User: What is the target, and where does the binder sit?

Model: It is a short-chain dehydrogenase/reductase (SDR) from Vulcanisaeta moutnovskia, possibly just one domain of it. The site spans a helix, a neighbouring strand, nearby loops and part of a second helix. The structures and binding effects here, however plausible, are computed and not measured.

User: The target sequence is MGKLDGRVSMVTGAGSGIGRAIALLFASEGSKVVVTDVNDKGGEETANMIRGNGGDALFVHADVSRASDCENAIREAVKRYGQLDILVNNAGIDLPRASLRLIFLRMSSIRSLA

The starting design, a 65-residue minibinder, is MKYAAVNLYLPDLKDPDRVPIVDMSGILYDTVEEAEAAARKTEERYRKEYPDMDEYIYYVVPELQ

A model of the two together, with the target as the first chain:
Amino acid sequence: MGKLDGRVSMVTGAGSGIGRAIALLFASEGSKVVVTDVNDKGGEETANMIRGNGGDALFVHADVSRASDCENAIREAVKRYGQLDILVNNAGIDLPRASLRLIFLRMSSIRSLA
Amino acid sequence: MKYAAVNLYLPDLKDPDRVPIVDMSGILYDTVEEAEAAARKTEERYRKEYPDMDEYIYYVVPELQ
């Protein structure tokens, strides 16, 4: 059993680079992974790599600067997997606590609206 | 090849009022050893600041193409 078994993660900017690496790693640890990116080809490639390794992944096109895209990605994650536990905001600047706090508030709202 | 440290701090899943913390600095390192040292230092700090998390996990990830 992986360290993230039973969890559902969303990784932004996961169509390449560090985001892709995180998505692949989280899936290898047992997490279901929602891959978001503005680049459909790269994002779908990451999702396919996860599935090819026996994992479970969903690609959702999302521009994280648009609130409606973020809301849609969260709805798709909950629709597919019933929950969302972990958010890795890789697409934005990886700032300390202030950036995580904004993501934190959105995840709390999901529980109210799901 | 560059490497990043990712720290993950998970509350008990039964606690609905607490959410995971993901710490990524944006710093890229030339070696796995450097990234791991940074991750361990970050975890040491978080164990003091957030001593009631259920799990403290770090990963070192490569920057993929």

After the mutation M53A, how well does it bind?

Model: Probably better than before. Neither methionine nor alanine at this binder loop position touches the target steadily. The pose shifts, but the contacts don't explain the gain. This mutant becomes the parent.

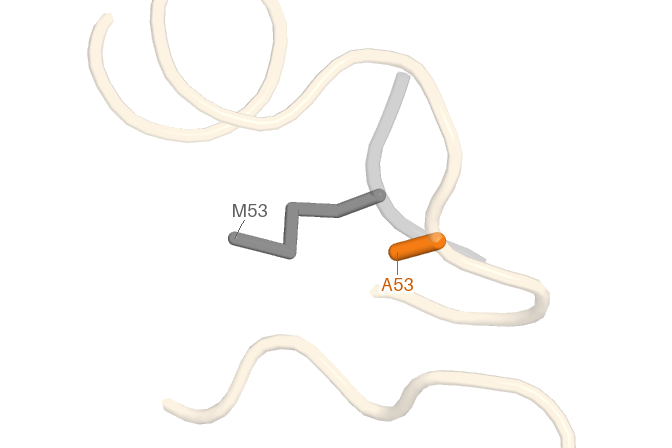
M53A, with no target residue close enough to draw; close-ups show old side chains in gray, new ones in orange and target residues in blue. Here and below, any dashes link polar atoms that lie close in one sampled model; only those that persist from model to model count as bonds in the text.

User: With L13A, is binding tightened or loosened?

Model: Loosened, by the look of the prediction. The binder's loop residue Leu13 rests against the target's Arg7, and alanine loses that contact, presumably for lack of reach. Leucine stays.

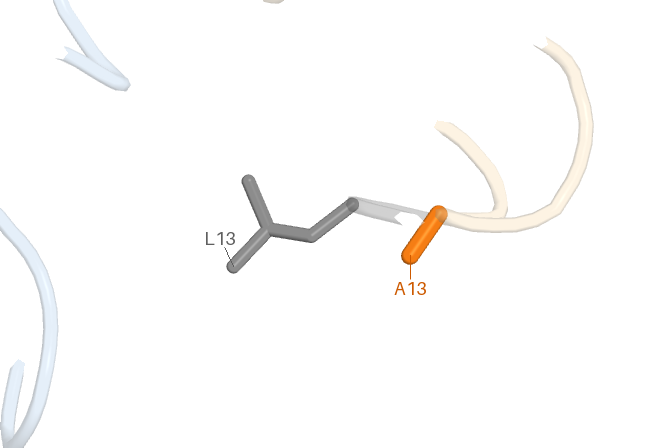
L13A, with the old binder laid onto the new pose and no target residue close enough to draw.

User: Hypothetically, would P20F make the binder worse or better?

Model: Neither, as modelled. Pro20, in the binder's second strand, touches the target's Phe104. Phenylalanine instead makes backbone hydrogen bonds with the target's Asp85 and Leu87, while the binder's Ile21 picks up Phe104. The exchange brings no clear gain and is not kept.

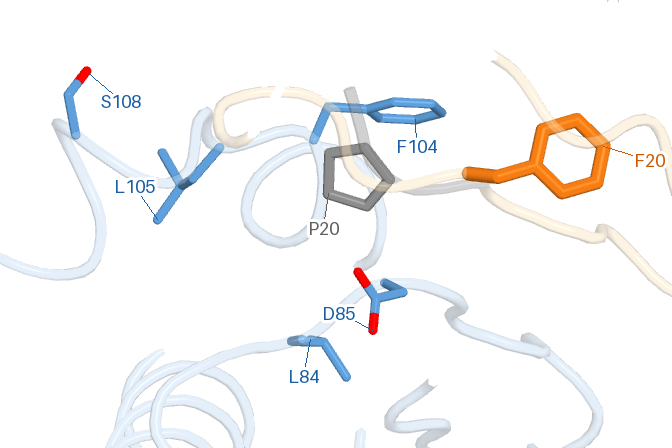
P20F beside the target's Leu84, Asp85, Phe104, Leu105 and Ser108.

User: How well does it bind after V61E?

Model: Probably far less well, with no reliable pose predicted. Val61, in the binder's third strand, nestles among Ile18, Ala21, Ile22 and Leu25 of the target helix. Burying a charge on that greasy surface is likely costly, so valine stays.

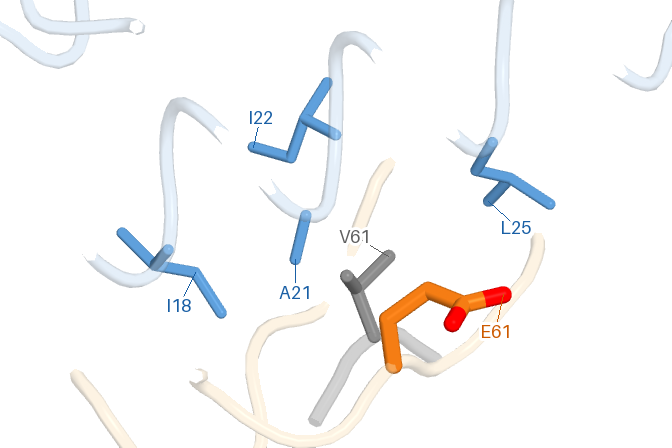
V61E laid onto the parent's pose, with the target's Ile18, Ala21, Ile22 and Leu25.

User: Does R18S tighten or loosen binding?

Model: The prediction is looser. The binder's loop residue Arg18 only grazes the target's Asp85. With serine the pose shifts: the binder gains contacts at the target's Leu4 and Arg7, including backbone hydrogen bonds to Arg7. But its Leu8 and Tyr59 lose the target's Phe26, and its Val61 loses Ile22. That hydrophobic packing may be worth more than the new contacts. Arginine stays.

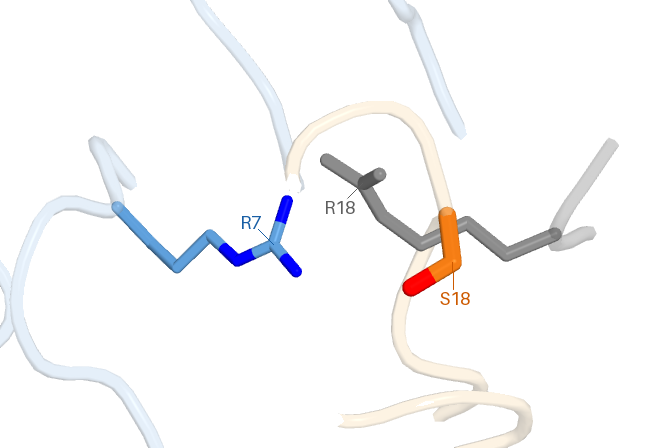
R18S near the target's Arg7, with the old binder laid onto the new pose.

User: Would I21L make it worse or better?

Model: Neither is expected. In the binder's second strand, Ile21 just brushes the target's Leu87, while leucine sits against it more fully. These similar hydrophobic side chains seem to serve equally well, and the parent is unchanged.

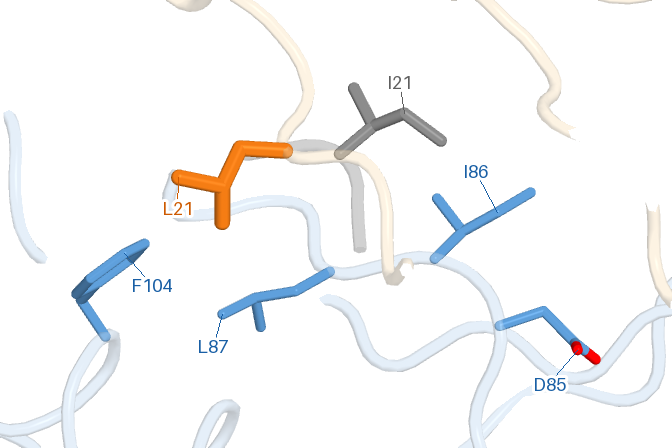
I21L beside the target's Asp85, Ile86, Leu87 and Phe104.

User: And after E63I, how well does it bind?

Model: Far less well, the prediction suggests. The binder's loop residue Glu63 lies against the target's Gly17 and Ile18, and isoleucine keeps only Ile18. The binder's Ala4 and Val61 also lose Ile18, and Val61 loses Ile22. A branched side chain may crowd the start of the helix and unseat its neighbours. Glutamate stays.

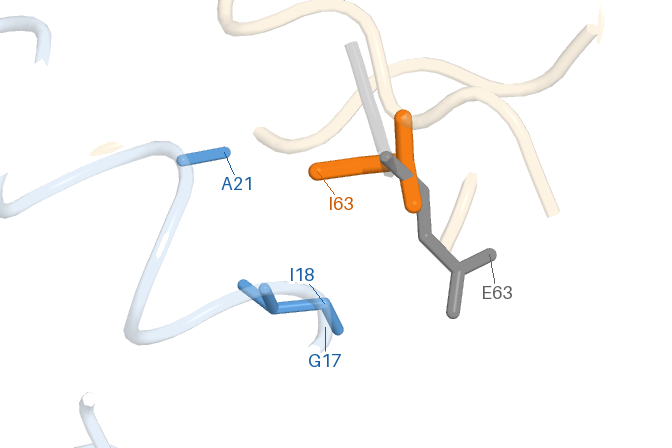
E63I beside the target's Gly17, Ile18 and Ala21.

User: With Y59E, is binding tighter or looser?

Model: Much looser, it is predicted, and no dependable pose emerges. Tyr59, in the binder's third strand, covers the target's Leu25, Phe26 and Glu29. Glutamate removes the ring and would put a negative charge near Glu29, both plausible penalties. It is dropped.

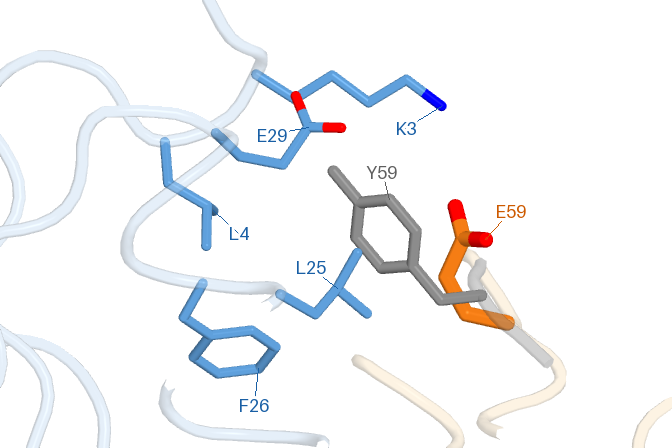
Y59E with the target's Lys3, Leu4, Leu25, Phe26 and Glu29.

User: Would V61M leave the binder worse or better?

Model: Far worse in the modelling, with no trustworthy pose. Methionine is hydrophobic, yet fails to replace valine against the target's Ile18, Ala21, Ile22 and Leu25. Like glutamate, it is longer and unbranched at the beta carbon, so shape seems to matter here. Valine stays.

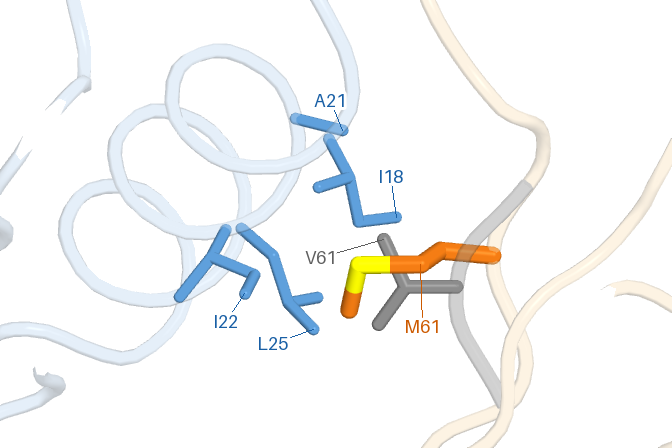
V61M with the target's Ile18, Ala21, Ile22 and Leu25.

User: How well does it bind after A4I?

Model: Probably less well. Both alanine and isoleucine at this spot in the binder's first strand touch the target's Ile18. The added bulk finds no new partner and may fit poorly, though the contacts don't show why. Alanine stays.

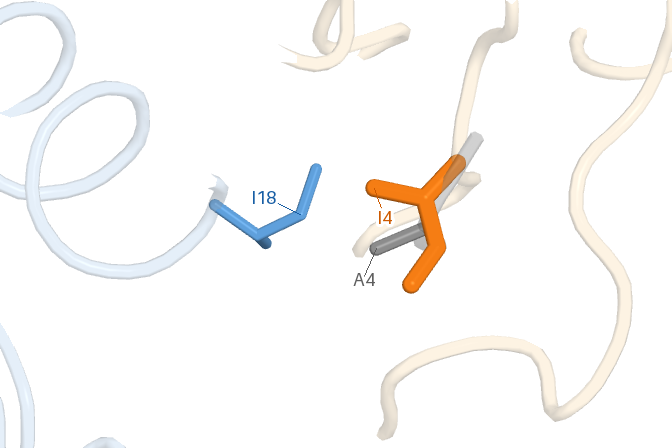
A4I next to the target's Ile18.

User: Is binding tightened or loosened with L8Y?

Model: Greatly loosened, going by the prediction, which finds no convincing pose. Leu8, in the binder's first strand, sits among the target's Leu4, Phe26 and Ile86. That hydrophobic hollow probably suits neither a large ring nor a hydroxyl. Leucine stays.

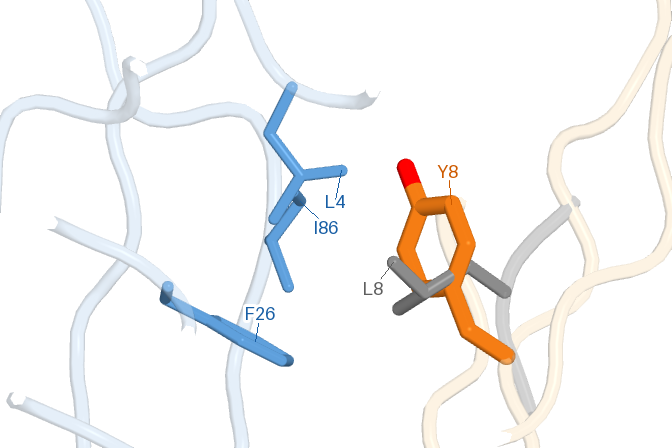
L8Y with the target's Leu4, Phe26 and Ile86.

User: Would Y59H be worse or better?

Model: Far worse, as computed. Histidine keeps tyrosine's contacts with the target's Leu25 and Glu29 but loses Phe26. Its smaller, more polar ring apparently covers too little of the patch, and it is not adopted.

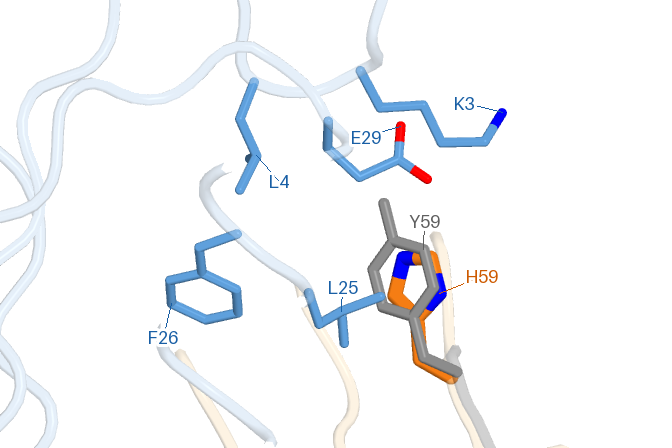
Y59H with the target's Lys3, Leu4, Leu25, Phe26 and Glu29.

User: After Y59W, how well does it bind?

Model: Probably better. Tryptophan retains the target's Leu25, Phe26 and Glu29, reaches Leu4 too, and hydrogen-bonds to Glu29. The binder's Leu8 loses Phe26 and its Val61 loses Ile22, but the broader ring seems to compensate. Together with glutamate and histidine, this suggests the position rewards a large aromatic surface. The parent now carries M53A and Y59W.

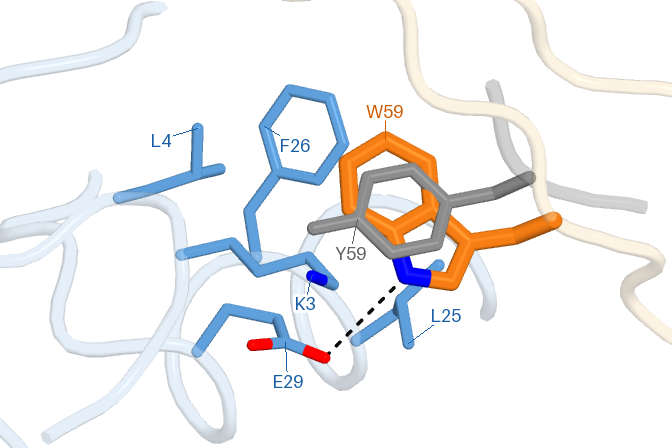
Y59W with the target's Lys3, Leu4, Leu25, Phe26 and Glu29.

User: Does D17E tighten or loosen binding?

Model: Seemingly neither, in the prediction. The binder's loop residue Asp17 forms a salt bridge with the target's Arg111, while glutamate has no steady contact. That bridge may contribute little, as is common for exposed ones. The mutation is not kept.

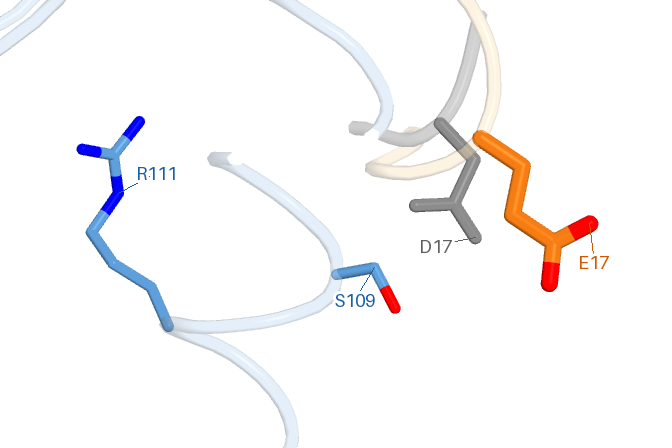
D17E near the target's Ser109 and Arg111.

User: Would L8F make it worse or better?

Model: Worse is the prediction. In this parent, Leu8 touches the target's Ile86. Phenylalanine adds Leu4, and the binder's Glu55 gains a salt bridge with Lys3. However, the binder's Trp59 loses Leu4, its Val6 loses Phe26, and its Pro20 loses a backbone hydrogen bond with Leu87. As with tyrosine, the ring may be too bulky. Leucine stays.

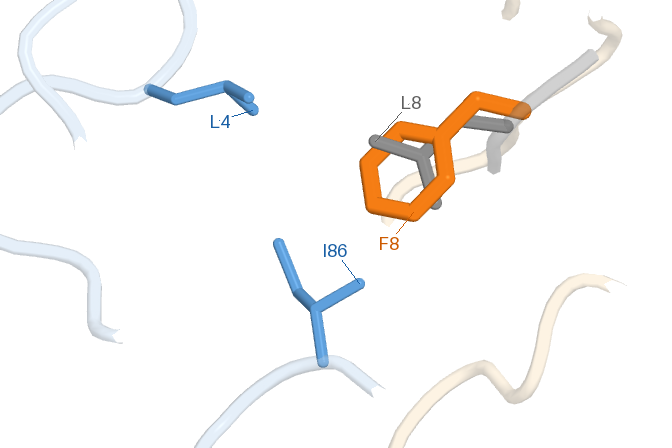
L8F with the target's Leu4 and Ile86.

User: How well does it bind after P20V?

Model: Probably better. Pro20 has a backbone hydrogen bond with the target's Leu87, and valine, which has the backbone NH that proline lacks, adds one with Asp85. The binder's Pro11 also gains a backbone hydrogen bond to the target's Arg7, and its Leu13 meets Gly6. Phenylalanine made the same strand bonds without benefit in an earlier parent, so valine's compact, strand-favoring shape may matter too. This mutation is kept.

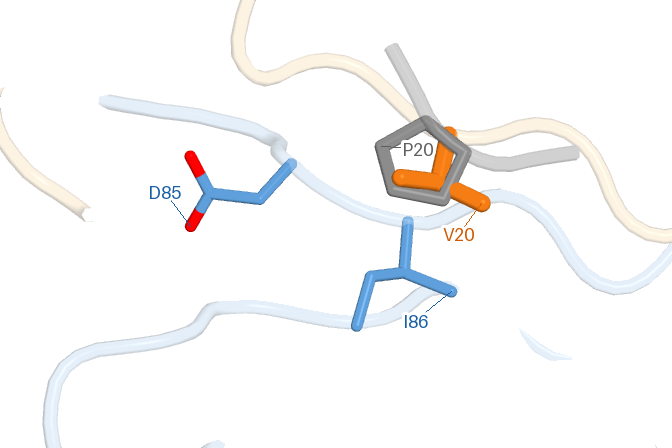
P20V beside the target's Asp85 and Ile86.

User: Which design comes out best overall?

Model: The one combining M53A, Y59W and P20V, which is predicted to bind far better than the start, with a confidently modelled interface.

Its sequence is MKYAAVNLYLPDLKDPDRVVIVDMSGILYDTVEEAEAAARKTEERYRKEYPDADEYIYWVVPELQ

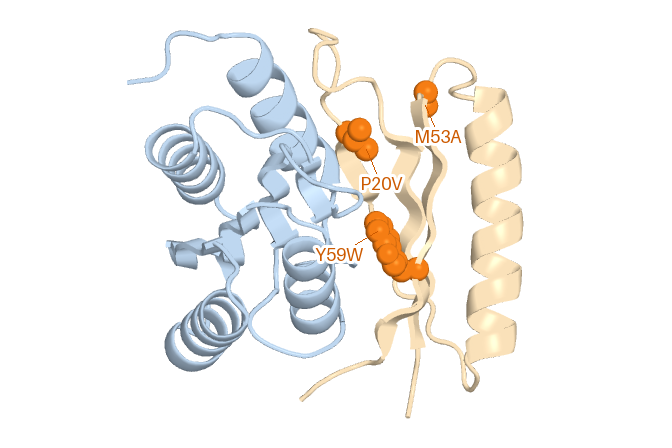
The final complex, with the target pale blue, the binder pale orange and the side chains changed from the start as orange spheres.

User: So what does this target want from a binder?

Model: The predictions favor closely fitted hydrophobic side chains along the target helix: tryptophan at binder position 59 over Leu4, Leu25, Phe26 and Glu29, compact valine at 61 against Ile18 and Ala21, and small alanine at 4 against Ile18. They also favor leucine at 8 against the target's Ile86, leucine at 13 against its Arg7, glutamate at 63 by its Gly17, and arginine at 18 near its Asp85.

Binder residues 20 to 24 pair through their backbone with the target's Asp85, Leu87 and Asn89, with valine preferred at 20 and either isoleucine or leucine tolerated at 21.

The predictions disfavor smaller polar or charged residues at 59, longer side chains at 61, aromatic rings at 8, isoleucine at 4 or 63, and shortening the side chains at 13 or 18.